The starting design was a helical minibinder of 79 residues, modeled against a DUF523 domain-containing protein.

Starting design: NLTRTQRAARNQARVDIQAIRILLAEAQAGEDSLDEQQEYLRGLRRTRDYFAGRAFLADLVRQFSVLIRQLEEVVRAAQ

Target: MSKRKILISACLIGENVKYDGGNNALHVKVLEQWREEGVLVSLCPEVLGGLNVPRPACEVLEGTTTVLCKSGEDVSEEFAKGAKESLRIAQEEGVCMAILKARSPSCGKEIIYDGTFTSTRVKDSGITCKLLQESGITVFSEEELFLAEAFWRQKGE

Here is the predicted structure of the unmutated complex.
């Protein structure tokens, strides 16, 4: 049927969409192979939600869906919009998994920061990661590529 | 009884377990270098720790631990 696809945080493949204008480009064989196969669908949920590049760093307030920038601005609506758009794209493209940037307030899997801007980690997921997982999309971080590769090698989804 | 978020976490853990079984089979077949296997072990221990301490995942965390011990034996036998 349709070629299976992989949703990926755009910063991981070299797009300059981080809050500070940089990227988190990974230079690994498996990503080059997936790029050559044309199976990557890249996005940045924060940009999709209407946030600028550059922008102040943001964290999710622990135990809530409130997202605050270091500047004090509440960007919860932008994060929610970006998550919904990311899910819509993932479903439209028929992705079988997502590879999302670890610890990001939008993309973080299982570990994010607590909203105090003190480099304090908590066991929770970013706004987009949580929505994708709750909608049945398998998520790996860039620290789990070995699991993502193994999952990809399985027949069918 | 589980929340939507808890069900999603369980589903992800099951997927991770299946991925680990594939990695273990490949390691047992000699398809990976020792350095790669050690990298997998470090990553698998982090993954287990992400899920640890939550009662609704305890059975799956035990499965992670079993699979990690099996990969540890493969690594030990290759040294």
């Amino acid at each position: 049927m349709s070629k299976r696809k992989i949703l990926i945080s755009a910063c991981l493949i070299g797009e300059n969409v981080k809050y500070d204008g940089g990227n988190n480009a990974l230079h690994v064989k498996v990503l080059e192979q997936w790029r050559e196969e044309g199976v990557l669908v890249s996005l940045c949920p924060e940009v999709l939600g209407g946030l600028n590049v550059p922008r102040p760093a943001c964290e999710v307030l622990e135990g809530t869906t409130t997202v605050l920038c270091k500047s004090g601005e509440d960007v919860s609506e932008e994060f929610a919009k970006g998550a919904k758009e990311s899910l819509r794209i993932a479903q439209e493209e028929g992705v079988c998994m997502a590879i999302l940037k670890a610890r990001s307030p939008s993309c973080g899997k299982e570990i994010i920061y607590d909203g105090t801007f003190t480099s304090t980690r908590v066991k929770d997921s970013g706004i987009t990661c949580k929505l994708l997982q709750e909608s049945g999309i398998t998520v790996f971080s860039e620290e789990e590529l070995f699991l993502a590769e193994a999952f990809w090698r399985q027949k069918g989804e | 009884n589980l929340t939507r978020t808890q069900r999603a976490a369980r589903n992800q853990a099951r997927v991770d377990i299946q991925a680990i079984r594939i990695l273990l089979a490949e390691a047992q077949a000699g398809e990976d270098s020792l350095d790669e296997q050690q990298e997998y072990l470090r990553g698998l221990r982090r993954t287990r720790d992400y899920f640890a301490g939550r009662a609704f995942l305890a059975d799956l965390v035990r499965q992670f631990s079993v699979l990690i011990r099996q990969l540890e034996e493969v690594v030990r036998a290759a040294q």

Helix 1 of the binder ran from the target's Gln133 and Glu134, past Lys109, to a helical surface bearing Phe146, Leu147, Ala150 and Phe151. Helix 2 and the loop after it met Phe146 and the region around Glu110, Ile111 and Lys123. Every residue named here with a number above 100 belongs to the target, and the rest to the binder. The structures were computed, and all effects on binding are estimates that have not been tested by experiment. Each step was compared with the baseline, the best design up to that point.

The first step was A19L in helix 1, where alanine touched only Leu147. The variant was far superior by the score and became the baseline. Leu19 reached Phe140, Ala150 and Phe151 as well as Leu147, probably filling hydrophobic space that a methyl group left empty. Elsewhere, Arg46 gained a salt bridge to Glu143 and Thr5 met Lys130, while Ile22 left Ala150.

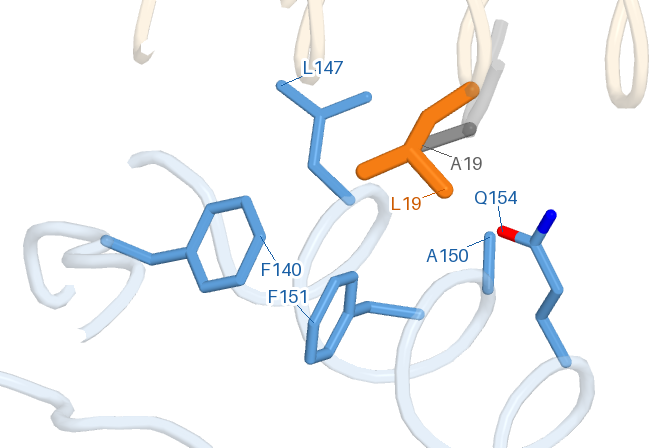
A19L is shown with the old side chain in gray, the new in orange, and target residues Phe140, Leu147, Ala150, Phe151 and Gln154 in blue. Each close-up shows one of several predicted models, with close polar atoms joined by dashes; the text counts only contacts that most of the models share.

A9S replaced another helix 1 alanine, one that just grazed Glu110. This substitution proved superior and was kept. Ser9 formed a hydrogen bond to Glu110, suggesting that a small hydroxyl group could engage the nearby carboxylate without crowding it.

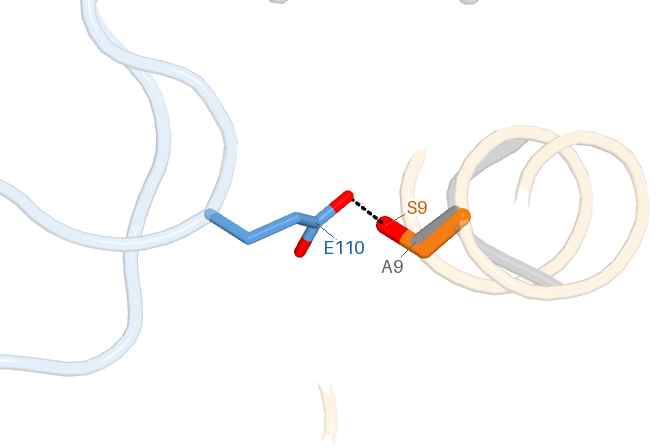
A9S is shown beside the target's Glu110.

In helix 2, F51Y added a hydroxyl to a ring resting on Glu110. The score was essentially unchanged, so the baseline stood. Tyr51 made the same contact, and Tyr50 gained a backbone hydrogen bond to Lys123. Either ring apparently served equally well.

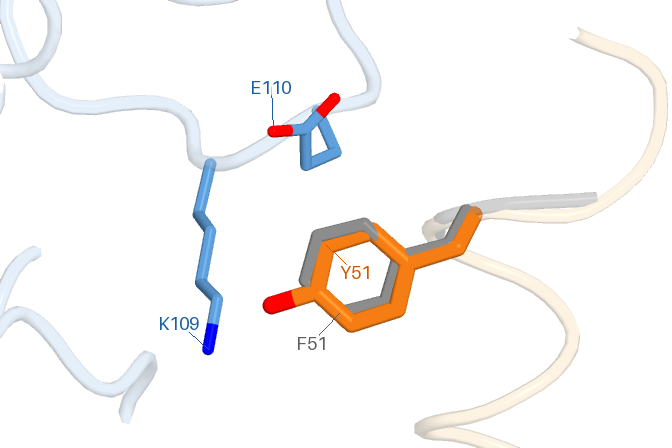
F51Y is shown with the target's Lys109 and Glu110.

D16Y altered a helix 1 aspartate that formed a salt bridge with Lys109, touched Leu147 and lay near the like charge of Glu144. By the score, the result was far inferior. Tyr16 hydrogen-bonded to Lys109 and Glu144 and lay against Phe140 and Leu147, but the salt bridge was gone, as were the bond from Ser9 to Glu110 and contacts made by Thr5 and Gln12. The ring's new interactions probably could not repay the lost charge pair and the disturbance along the helix.

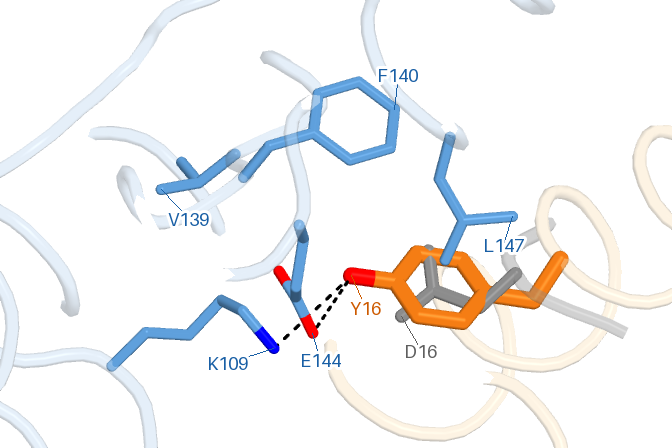
D16Y is shown among the target's Lys109, Phe140, Glu144 and Leu147.

Near the start of helix 1, T5Y replaced a threonine that touched Lys130 and hydrogen-bonded to Glu134. The variant scored about level with the baseline and was set aside. Tyr5 stayed against Lys130 but bonded to Glu110 and Ser125 instead, while Gln12 lost its bond to Gln133. Gains and losses seem to have canceled.

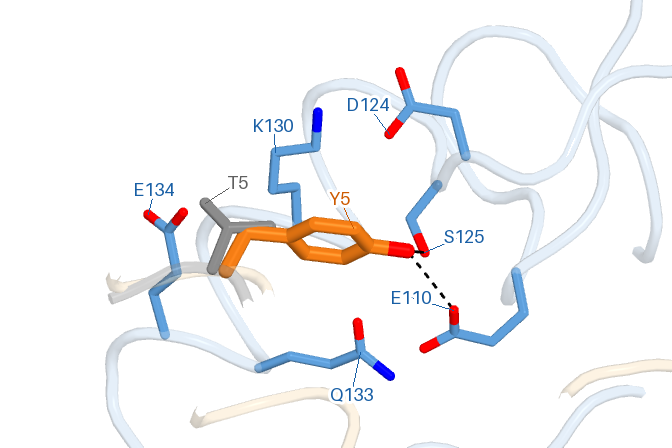
T5Y is shown with the target's Glu110, Ser125, Lys130 and Glu134.

The next step combined D16I, G43Q and R54E. Asp16 paired with Lys109, Gly43 in helix 2 lightly brushed Phe146, and Arg54 in the following loop paired with Glu110 and touched Lys123. The combination was far inferior. The binder sat in a different orientation, with Ile16 against Phe146, Leu147 and Ala150, Gln43 bonded to the backbone of Glu142, Glu144 and Leu145, and Glu54 without a lasting partner. Removing both salt bridges was a plausible cause, although no single substitution could be blamed.

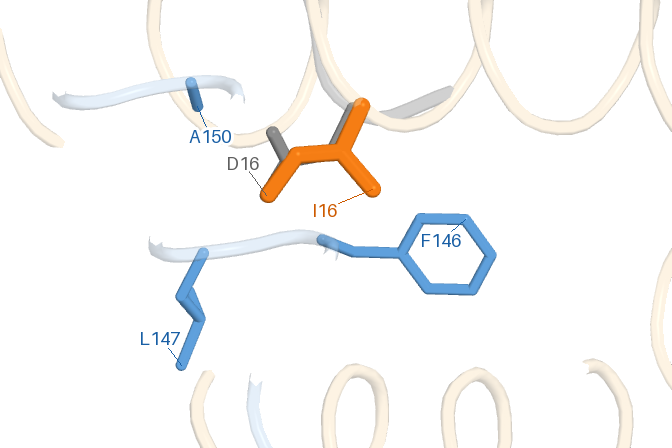
D16I is shown near the target's Phe146, Leu147 and Ala150, with the old binder superimposed on the new pose.

F51R put a positive side chain in place of the ring lying on Glu110. This variant was far inferior by the score, and it could not be placed on the target with confidence. Arginine might have been expected to pair with the glutamate, but the tolerance of tyrosine suggests that an aromatic ring mattered more here than a complementary charge.

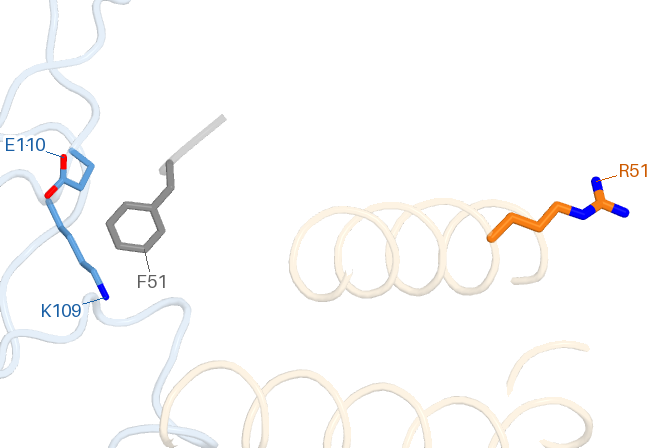
F51R is shown near the target's Lys109 and Glu110, with the variant superimposed on the earlier pose.

D32Y changed a residue in the loop between helices 1 and 2 that had no consistent contact with the target. The substitution was superior and joined A19L and A9S in the baseline. Tyr32 only skimmed Arg153, so the contacts did not readily explain the gain.

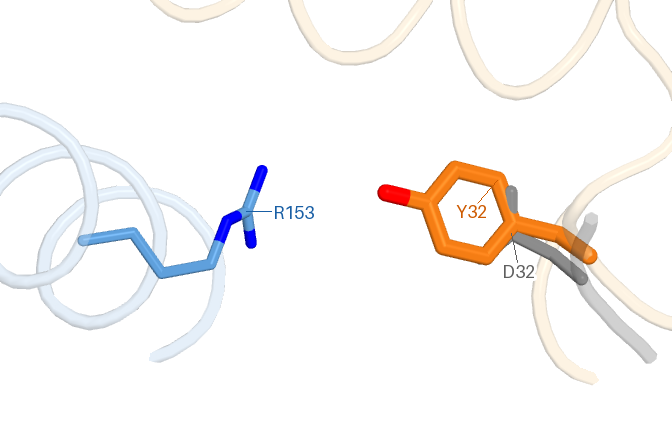
D32Y is shown beside the target's Arg153.

A8Y enlarged a helix 1 alanine that sat against Gln133 and Glu134. The score placed it far below the baseline. Tyr8 kept both contacts and bonded to the backbone of Glu134, but Thr5 left Lys130, and Gln12 lost its bond to Gln133 and its packing against Val139. The ring was probably too large for this close approach between helices.

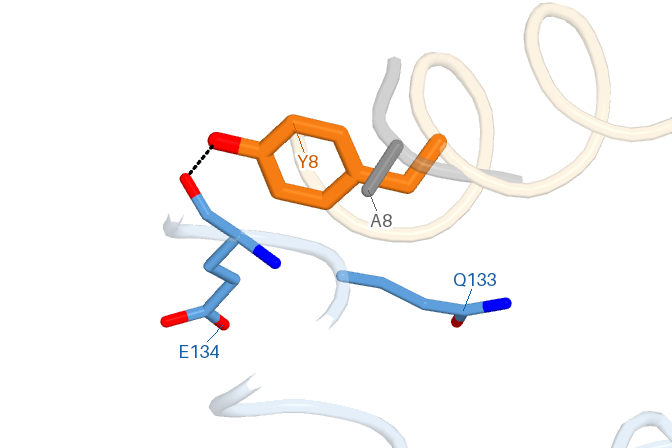
A8Y is shown against the target's Gln133 and Glu134.

Q12S, L19W and Y50D were then made together. Gln12 hydrogen-bonded to Gln133 and the backbone of Val139, and Leu19 occupied the hydrophobic patch. In this baseline, Tyr50 of helix 2 lay against Glu110, Ile111 and Glu144 and bonded to Ser141 and Glu143. The variant was far inferior, and modeling gave no reliable arrangement of the complex. Serine may have been too short, tryptophan too bulky, or aspartate repelled by the surrounding glutamates; the step could not separate these effects.

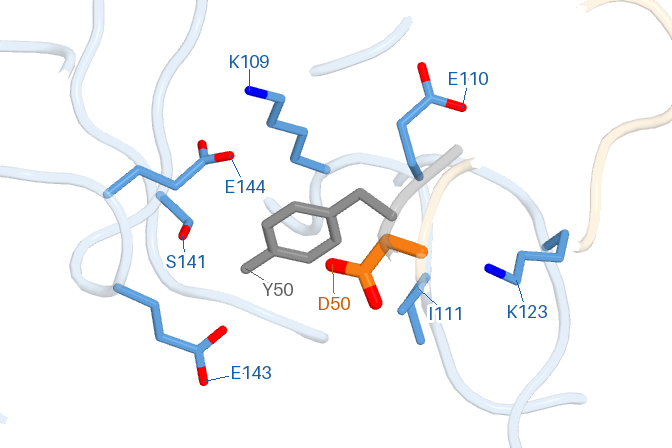
Y50D is shown among the target's Glu110, Ile111, Ser141, Glu143 and Glu144, with the variant superimposed on the earlier pose.

F51Y was tried again, now alongside Tyr32, with Phe51 still resting on Glu110. It made no appreciable difference to the score and was not retained. Tyr51 preserved the contact, while Gln12 picked up Thr138 and Thr47 lost a hydrogen bond to Glu144. The added hydroxyl appeared to find no partner on the target.

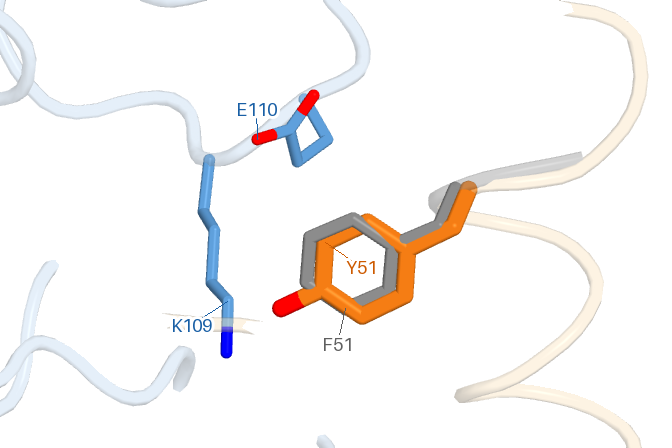
F51Y is shown next to the target's Lys109 and Glu110.

In the middle of helix 1, V15F replaced a valine that touched Phe151. The result was inferior by the score. Phe15 reached both Thr138 and Phe151, but packing was lost between Gln12 and Val139 and between Thr47 and Leu147. The larger side chain may have made room for itself at the expense of the surrounding fit.

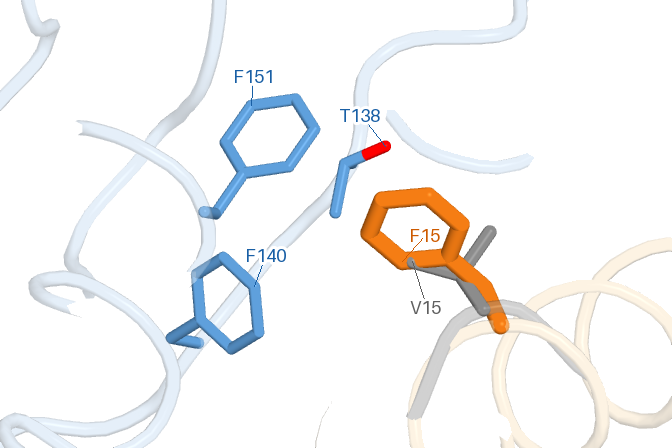
V15F is shown with the target's Thr138, Phe140 and Phe151.

Another step joined A8I, V15A and R46I. Ala8 lay against Gln133 and Glu134, Val15 met Phe151, and Arg46 in helix 2 by now made only marginal contact with Glu143. Together the substitutions were inferior to the baseline. Ile8 kept alanine's partners, Ile46 settled against Glu143 and Tyr50 gained a backbone bond to Lys123, but Ala15 no longer held Phe151. The bonds from Thr5 to Glu134 and from Gln12 to Gln133 also disappeared. Crowding at position 8, as suspected for A8Y, and a gap at position 15 could each have contributed.

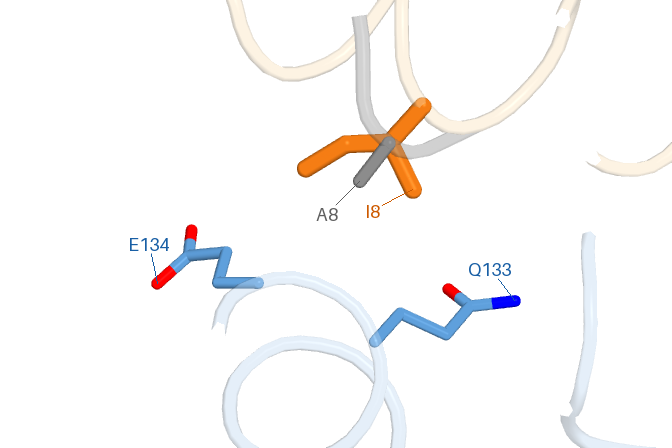
A8I is shown against the target's Gln133 and Glu134.

S65D changed a helix 3 serine that made no sustained contact with the target. The score hardly moved, and the baseline was retained. Asp65 likewise found no partner, as expected for a position outside the interface.

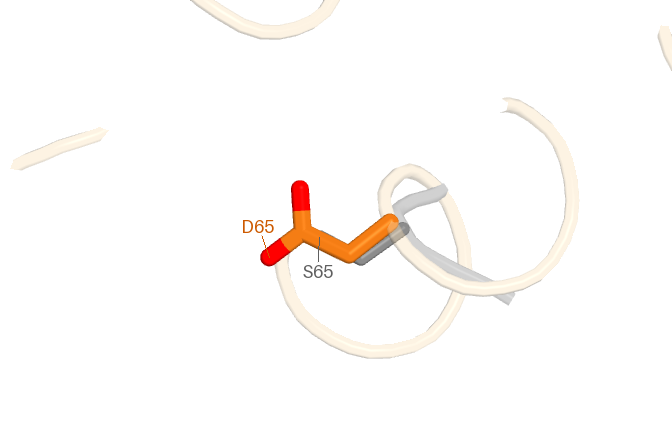
S65D is shown with no target residue close enough to be drawn.

L19M exchanged the leucine lying against Phe140, Leu147, Ala150 and Phe151 for an unbranched side chain. The two designs were comparable by the score, and leucine stayed. Met19 kept Ala150 and Phe151 and traded the other contacts for Gln154. The patch evidently accepted more than one medium-sized hydrophobic residue.

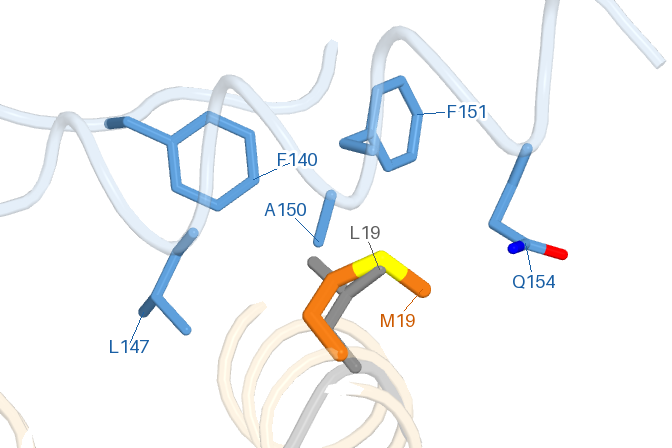
L19M is shown among the target's Phe140, Leu147, Ala150, Phe151 and Gln154.

Y40L replaced a helix 2 tyrosine that leaned on Phe146. Neither superior nor inferior to any clear degree, it was not carried forward. Leu40 also met Phe146, suggesting that a nonpolar surface sufficed without the ring or its hydroxyl.

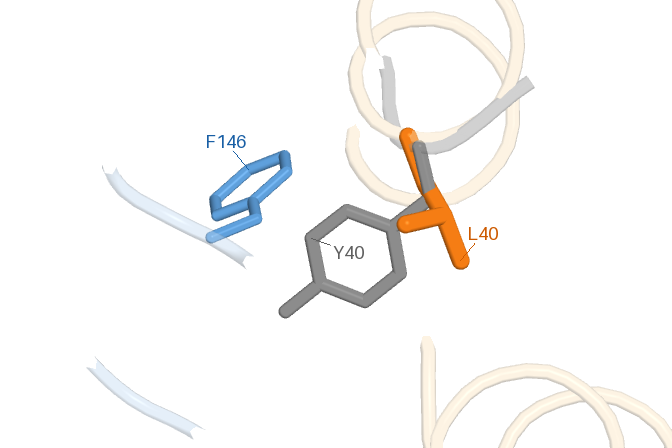
Y40L is shown beside the target's Phe146.

L44S, Y50Q and F51Y were combined in helix 2. Leu44 touched Phe146, Phe51 rested on Glu110, and Tyr50 lay against Glu110, Ile111 and Glu144 while bonding to Ser141 and Glu143. The combination was superior by the score and became the baseline. Ser44 scarcely reached Phe146, and Tyr51 remained on Glu110. Gln50 kept Glu110 and Ile111, but now formed a hydrogen bond to Glu144 and a backbone hydrogen bond to Lys123. Its neutral amide may have suited this acidic region. F51Y alone had made little difference, but the gain could not be assigned to any one substitution.

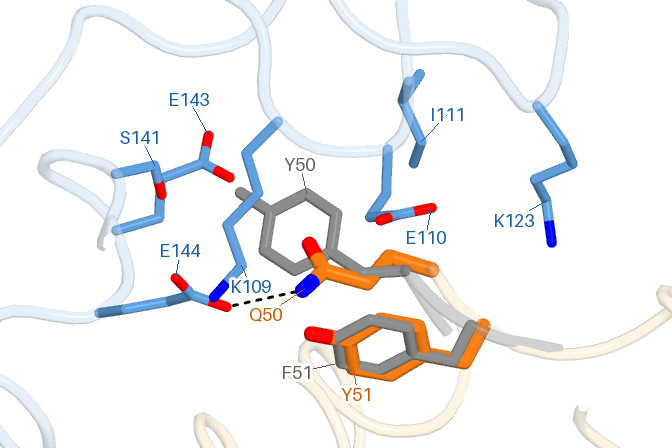
Y50Q and F51Y are shown with target residues including Glu110, Ile111, Lys123 and Glu144.

The best design overall carried A9S, A19L, D32Y, L44S, Y50Q and F51Y. It was far superior to the start by the score, and its interface was predicted with confidence.

Final design: NLTRTQRASRNQARVDIQLIRILLAEAQAGEYSLDEQQEYLRGSRRTRDQYAGRAFLADLVRQFSVLIRQLEEVVRAAQ

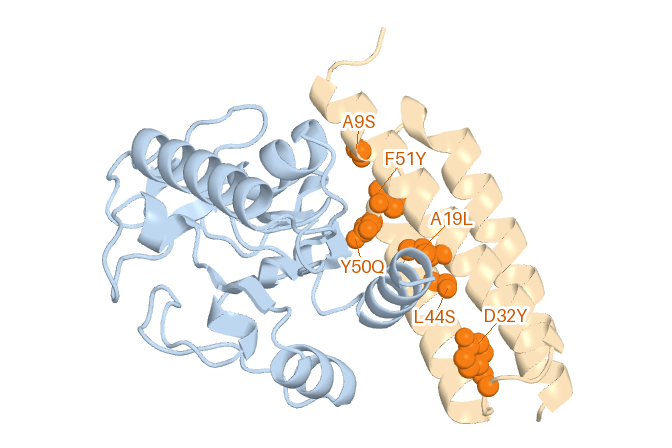
The final complex is shown with the target in pale blue, the binder in pale orange, and side chains that differ from the start as orange spheres.

Against this target, the predictions favored an interface carried largely by helix 1. Position 19 called for a medium-sized hydrophobic residue, leucine or methionine, against the patch around Ala150 and Phe151. The best design also had serine at 9 for Glu110, glutamine at 12 for Gln133 and the Val139 backbone, and aspartate at 16 for Lys109, with a small alanine at 8 and a compact valine at 15.

In and around helix 2, the predictions favored an aromatic ring at 51, accepted tyrosine or leucine at 40, and preferred tyrosine to aspartate at 32 for unclear reasons. Support for glutamine at 50, serine at 44 and keeping Arg54 opposite Glu110 came only from combined substitutions. The changes to avoid were large rings at 8, 15 or 16 and arginine at 51. Those rings made new contacts, but existing ones were lost and predicted binding fell.